Interviewer: The target is a probable bacterial S-methyl-5'-thioinosine phosphorylase.

Target sequence: MLGVIGGTGLSQIKGFEPAGHNHVATPFCETKIEVELLQHRGCKIAFLRRHGGKHTIPPHKVNYQANIWALHKLGVDKIVGVNAVGSINEKLVPGCLAVPDQIIDYTHGRAATYFEETLKTVVHIDFTRPFAETLRLALLDSANITNVKSSDNRLVMNGGVYGCTQGPRLETAAEVNKYKRDGCDLLGMTAMPEAVLARELQIDYALLALSVNWAAGQFEGEISMDDISKVVGNSKDFVTDLLRALVEKYGEC

Starting minibinder sequence: VKLNKKQKKFLKEFKKKYPEFMPFDDPNPAANSATMRAVGGILKKRYGEDGKKIHEYLEDEYDKRNQ

A model of the two together, with the target as the first chain:
């Protein structure tokens, strides 16, 4: 079953029919994880709000261990993470999307592994390619299908390096210049440890990144939350249509 | 690893409270390992040293079952 983790820019998925609502107990927190079951043309998906039902959990306080485990428990074996990003790459204009193929992790203090100190042996997983290539290609094809059907045509960049920053504050202009020199194309706050925890549970994971602004200092002026909200509002239908196309062509029905 | 009567009682209480985390029968071995480690933390927090012994017991039973 496909799972979708919604963040900033996707707090609900319109155009899917309700198919259930689950509160999943996990060993990683005392509160249950809320997961919506949705369907389209008989294909079920699981939808999880990364920041909670009221969008009150900041990126560094999200319980990524509980979220990924809960989706696994429901039979999810493929996850699309949807997140908002700031652009460094000049081609990734705000309102456009990316399907990144690499990560640089700048986060700290997050619970980033299921394999804790109680192991008899140390576990090392391969993370050379942090995203599942088959799922990335399915996202890119679904983007093309959506663009063919839509008057709202958008660039969806194939690949790019996602710089995962700690947050919750946005980056300084000097920090962005450092990340640009490191090879980052876009910056977000939530791809790690989400991607590595999915890999540890052998779940295919890929990201659909919506550019909502230029990263600090890459464009004149200060970052406006009102402008970010407008980009999100103008883009949510495209994101939803892309996910619907993904389910129609690649969903297990 | 053997459990005393007190520890067996605590394990029975734990299984009754958290049936969804037991008996580590997920078809994905990585998920079983993740659940076992998280359960160990809960056991130690609730039952202290008795919880640590219960966790060692559960690990041994899991290893025997999957040998």
């Amino acid at each position: 079953m496909l799972g979708v983790i919604g963040g900033t820019g996707l707090s609900q998925i319109k155009g899917f029919e309700p198919a259930g609502h689950n509160h999943v107990a996990t060993p990683f927190c005392e509160t249950k994880i809320e997961v919506e079951l949705l369907q389209h043309r008989g294909c079920k998906i699981a939808f999880l709000r990364r920041h909670g039902g009221k969008h009150t959990i900041p990126p560094h306080k999200v319980n990524y261990q509980a979220n990924i485990w809960a989706l696994h428990k429901l039979g999810v074996d493929k996850i699309v993470g949807v997140n908002a990003v700031g652009s460094i790459n000049e081609k990734l204009v705000p309102g456009c999307l990316a399907v990144p193929d690499q990560i640089i992790d700048y986060t700290h203090g997050r619970a980033a592994t299921y394999f804790e100190e109680t192991l008899k042996t140390v576990v090392h997983i391969d993370f050379t390619r942090p995203f599942a290539e088959t799922l990335r290609l399915a996202l890119l094809d679904s983007a093309n299908i959506t663009n063919v059907k839509s008057s709202d045509n958008r660039l969806v960049m194939n690949g790019g390096v996602y710089g995962c920053t700690q947050g919750p504050r946005l980056e300084t202009a000097a920090e962005v210049n450092k990340y640009k020199r490191d090879g980052c194309d876009l910056l977000g706050m939530t791809a790690m440890p989400e991607a590595v925890l999915a890999r540890e549970l052998q779940i295919d994971y890929a990201l659909l990144a919506l550019s909502v602004n230029w990263a600090a200092g890459q464009f004149e002026g200060e970052i406006s939350m009102d402008d970010i909200s407008k980009v999100v509002g103008n883009s949510k239908d495209f994101v939803t249509d892309l996910l619907r196309a993904l389910v129609e062509k690649y969903g297990e029905c | 690893v053997k459990l005393n009567k007190k520890q067996k009682k605590f394990l029975k209480e734990f299984k009754k409270k958290y049936p969804e985390f037991m008996p580590f029968d997920d078809p994905n071995p990585a998920a079983n390992s993740a659940t076992m480690r998280a359960v160990g933390g809960i056991l130690k927090k609730r039952y202290g040293e008795d919880g640590k012994k219960i966790h060692e017991y559960l690990e041994d039973e899991y290893d025997k079952r999957n040998q």

All structures and binding outcomes here are computed predictions, not measurements.

The first candidate carries R37K, in the binder's second helix. Is it deleterious to binding?

Designer: Yes, it is predicted to be deleterious. The arginine lies against the target's F115 and L119, whereas the lysine variant finds no convincing placement. Both are positively charged, so charge alone seems insufficient here. The starting design remains our reference, the best so far.

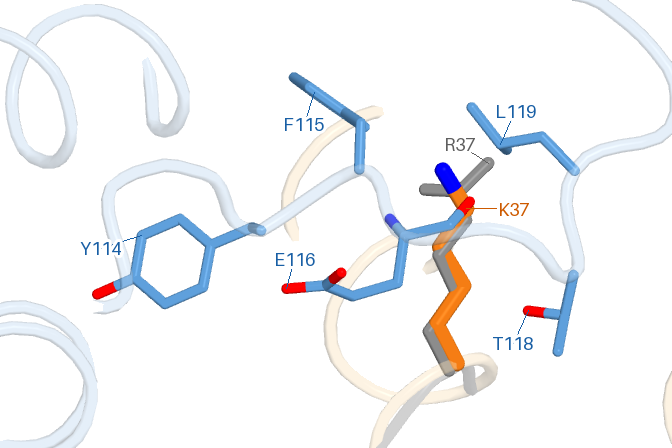
R37K laid onto the earlier pose near target F115 and L119, with the old side chain gray, the new one orange and target residues blue. These views use one predicted model apiece and draw its polar contacts as dashes; a bond that most other predictions lack is treated as absent in the text.

Interviewer: If the reference acquires T35E, in the same helix, which way would binding move?

Designer: Probably nowhere; the prediction stays flat. Threonine hydrogen-bonds to target W69, while glutamate rests against that ring and forms a salt bridge with target K73. Elsewhere, binder N28 leaves target H72 and binder D60 loses its salt bridge to target K120, which may cancel the gain. We keep threonine.

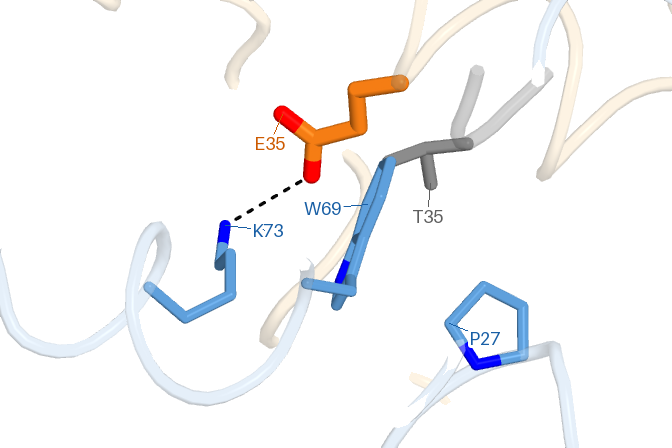
T35E with target P27, W69 and K73.

Interviewer: Is the E59Q variant, changed in the third helix, a poorer binder than the reference?

Designer: No, it is predicted to be equivalent. Glutamate has no consistent partner, and glutamine reaches target L119. However, binder R37 gives up its own contact with that leucine, so this looks like an even exchange. The mutation is not carried forward.

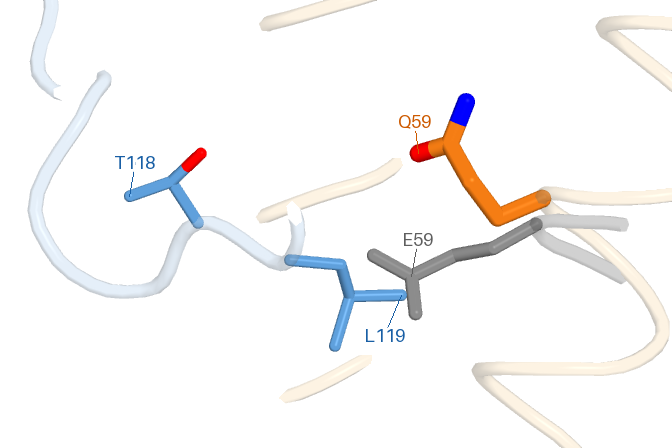
E59Q with target T118 and L119.

Interviewer: Compare the loop mutation D26N with the reference. Which binds more tightly?

Designer: Neither; their predicted binding is about equal. Aspartate sits against target H72 and hydrogen-bonds to it, while asparagine only grazes it. The binder shifts: its N28 and A31 leave H72, and N28 loses a hydrogen bond to the backbone of target L201. Perhaps in compensation, binder Y18 meets target T26 and P27, and binder E20 meets target K73. Aspartate stays.

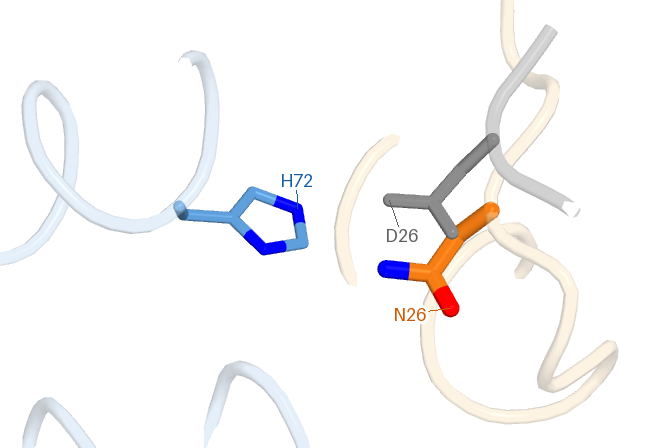
D26N beside target H72, with the old binder laid onto the new pose.

Interviewer: Does A38S, in the second helix, harm binding?

Designer: Yes, the prediction is worse. Alanine's methyl group sits against P27 and F28 in a target loop, and with serine the complex cannot be modelled reliably. A somewhat larger, polar side chain may fit poorly against those nonpolar rings. The reference is unchanged.

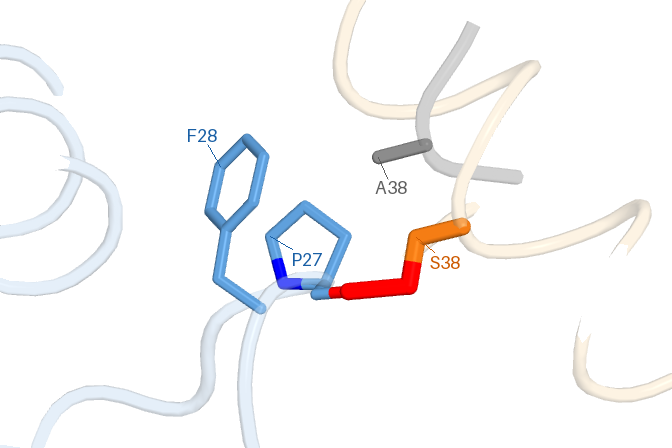
A38S with target P27 and F28.

Interviewer: Suppose it acquires A38G instead. Where would binding go?

Designer: Upward, and by a large predicted margin. Glycine only brushes target P27 and F28. Binder T35 now nestles against target W69, while binder R37 loses target L119. Removing the methyl may let the helix seat more closely, and a shortage of room would also explain the serine result. This candidate becomes the reference.

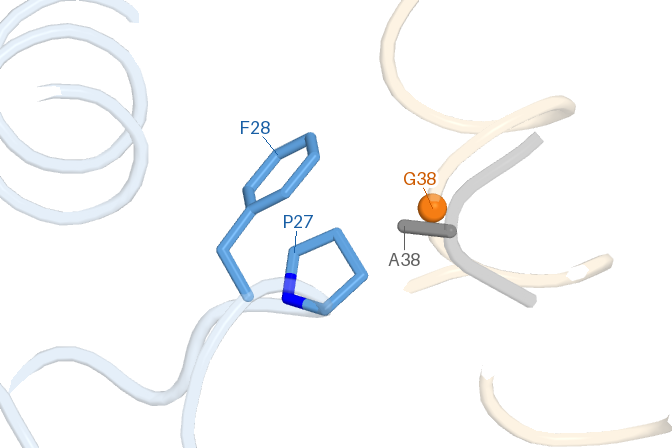
A38G with target P27 and F28.

Interviewer: Does F21V, in a binder loop, make a poorer binder than this new reference?

Designer: Yes, a far poorer one in the prediction. Phenylalanine spans target A25, T26, P27 and W69. With valine, no dependable bound arrangement emerges, plausibly because the short side chain cannot cover enough of that surface. We keep phenylalanine.

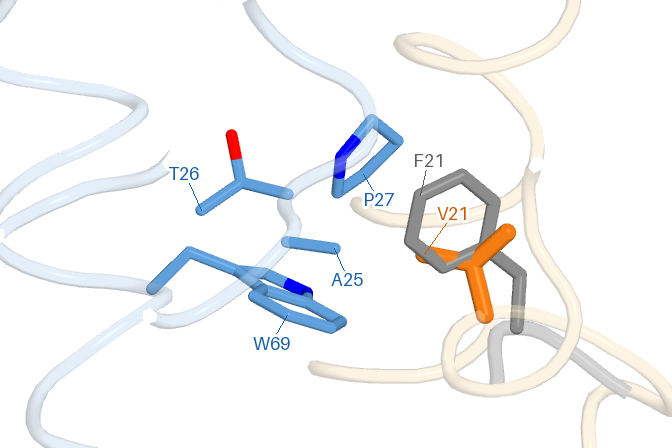
F21V with target A25, T26, P27 and W69.

Interviewer: Which binds more tightly, the reference or a candidate with both S33M and T35Y in the second helix?

Designer: The reference, by a wide computed margin. Its S33 touches target F115, and its T35 both hydrogen-bonds to and lies against target W69. The double mutant has no trustworthy placement. Tyrosine might be too bulky beside W69, but neither mutation appears alone, so the blame cannot be assigned. Both are dropped.

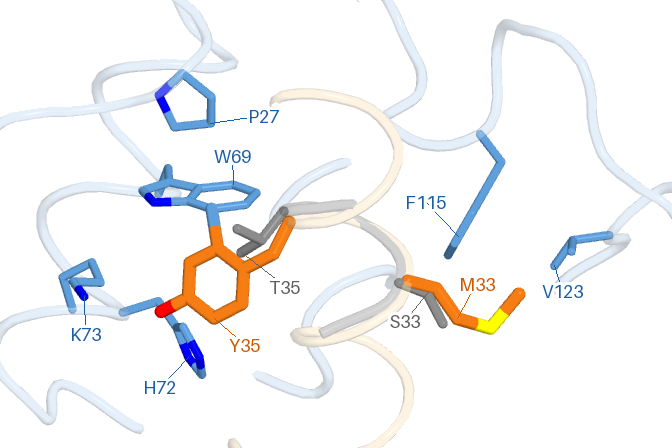
S33M and T35Y with target residues including W69, H72, K73 and F115.

Interviewer: Is F21I combined with R37V deleterious?

Designer: No, the pair is predicted to be neutral. Isoleucine retains target A25, T26 and P27 but loses W69. At binder position 37, arginine's contacts with target F115 and E117 give way to glancing ones with Y114, E116 and E117. Isoleucine may supply nonpolar bulk that valine lacks at position 21, though the second mutation clouds that comparison. Neither is adopted.

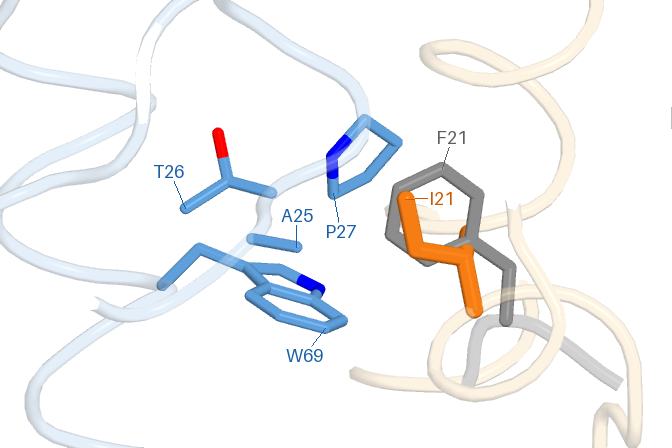
F21I with target A25, T26, P27 and W69.

Interviewer: If the second helix takes I42L, which direction would binding move?

Designer: It is expected to stay level. Isoleucine and leucine both rest on target P27, which suggests that this contact accepts either branching pattern in a nonpolar side chain of that size. The reference keeps isoleucine.

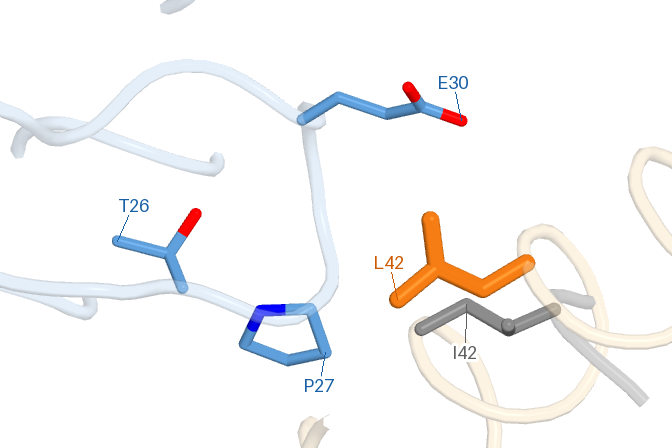
I42L with target T26, P27 and E30.

Interviewer: Is the S33R variant a poorer binder than the reference?

Designer: No, it is predicted to be a better one. Arginine contacts target F115, as serine does. Binder R37 gains target E116, while binder D63 loses its salt bridge to target K120. The longer side chain may cover the aromatic ring more fully, although the contacts don't clearly explain the improvement. S33R joins A38G in the reference.

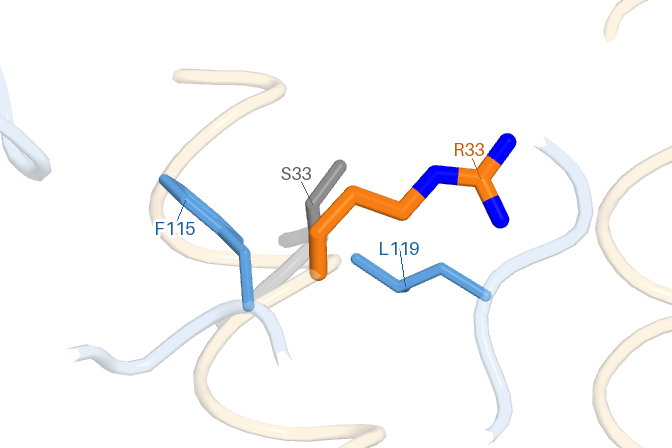
S33R with target F115 and L119.

Interviewer: Between that reference and a candidate with the loop mutation N28Y, which holds the target more tightly?

Designer: The reference does, according to the prediction. Both side chains touch target H72, but only asparagine hydrogen-bonds to the backbone of target L201. Binder R37 also loses target E116, though binder D63 regains its salt bridge with target K120. The small amide probably offers a bonding geometry that tyrosine cannot match, and it stays.

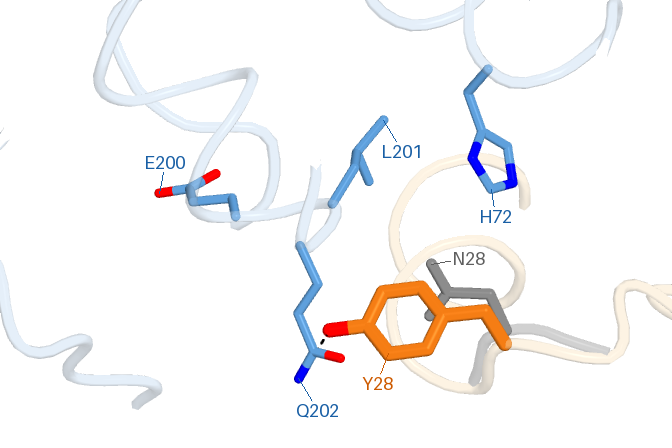
N28Y with target H72, E200, L201 and Q202.

Interviewer: Is D26L, in the same loop, harmful to binding?

Designer: Yes, modelled binding weakens. Aspartate's hydrogen bond and close contact with target H72 disappear, and leucine merely skims H72 and K73. The salt bridge between binder D63 and target K120 returns without rescuing the candidate. Asparagine also loses the hydrogen bond yet is tolerated, so polarity may matter more here than that particular bond. We keep aspartate.

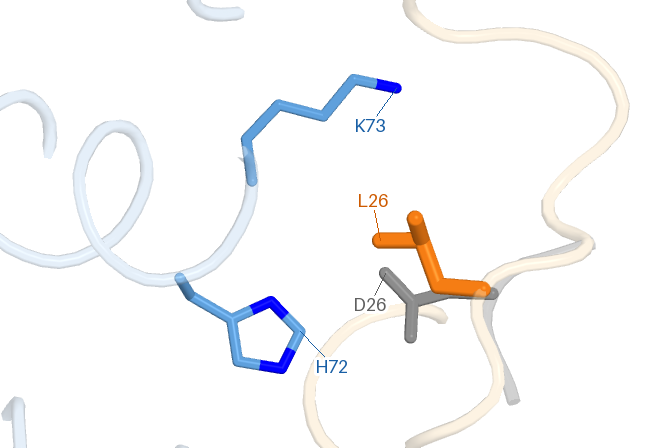
D26L with target H72 and K73.

Interviewer: Imagine the reference acquires R37H and E59T together. Which way would binding move?

Designer: Upward, the prediction says. Histidine keeps arginine's contacts with target Y114 and E116 and adds target F28. At binder position 59, glutamate is only faintly in touch with target T118, L119 and K120, and threonine just as faintly with T118. Elsewhere, binder A30 gains target F115 and L201, and binder R33 gains target L119. A compact ring may suit the aromatic neighbours of position 37, but the credit belongs to the pair. Both are carried forward.

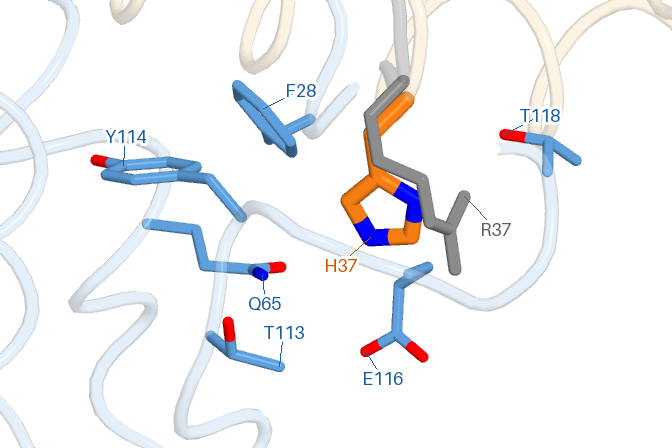
R37H with target residues including F28, Y114 and E116.

Interviewer: Is the A34W variant, changed in the second helix, a poorer binder than the reference?

Designer: Yes, it is predicted to be far poorer. Alanine touches target Y114. Tryptophan keeps that contact and adds target W69, F115, E200 and L201, while binder A30 loses L201. The added contacts don't explain the drop by themselves; the large ring may crowd the interface and keep the helix from seating well. Alanine stays.

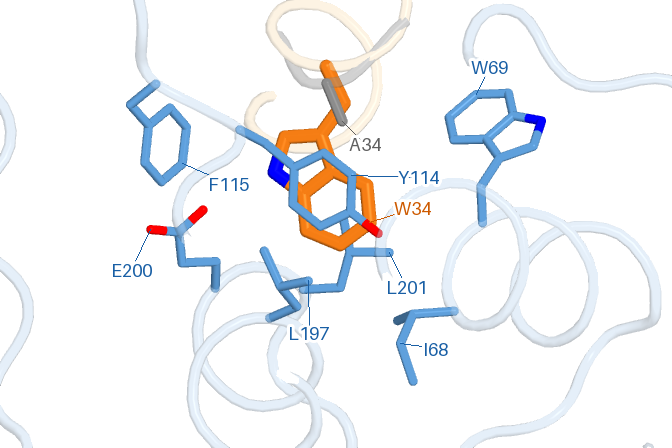
A34W with target residues including W69, Y114, F115, E200 and L201.

Interviewer: Which candidate is best overall?

Designer: The one carrying S33R, R37H, A38G and E59T. It is predicted to bind far better than the start, with a confidently modelled interface.

Its sequence is: VKLNKKQKKFLKEFKKKYPEFMPFDDPNPAANRATMHGVGGILKKRYGEDGKKIHEYLTDEYDKRNQ

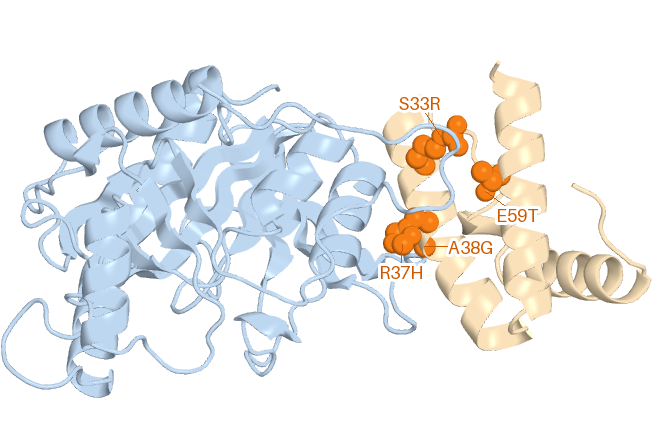
The whole final complex, with the target pale blue, the binder pale orange and side chains that differ from the start as orange spheres.

Interviewer: What does this target want from a binder?

Designer: The predictions favor a second helix with small residues where it seems to approach most closely: glycine at 38, opposite target P27 and F28, and alanine at 34, opposite target Y114. Around them, threonine at 35 hydrogen-bonds to target W69, arginine at 33 lies along target F115 and L119, and isoleucine or leucine at 42 covers target P27. Histidine at 37, favored together with threonine at 59, meets target F28, Y114 and E116.

In the binder's loop, they favor a sizeable nonpolar residue at 21 for target A25 through P27, a polar residue at 26 beside target H72, and asparagine at 28 for the backbone of target L201. Salt bridges from binder D26, K45 and D60 to target K73, E30 and K120, respectively, also feature in the best model.

They argue against serine at 38, tryptophan at 34, valine at 21, lysine at 37, leucine at 26, tyrosine at 28, and S33M paired with T35Y. On this surface, a side chain's fit appears to matter more than how many target residues it reaches.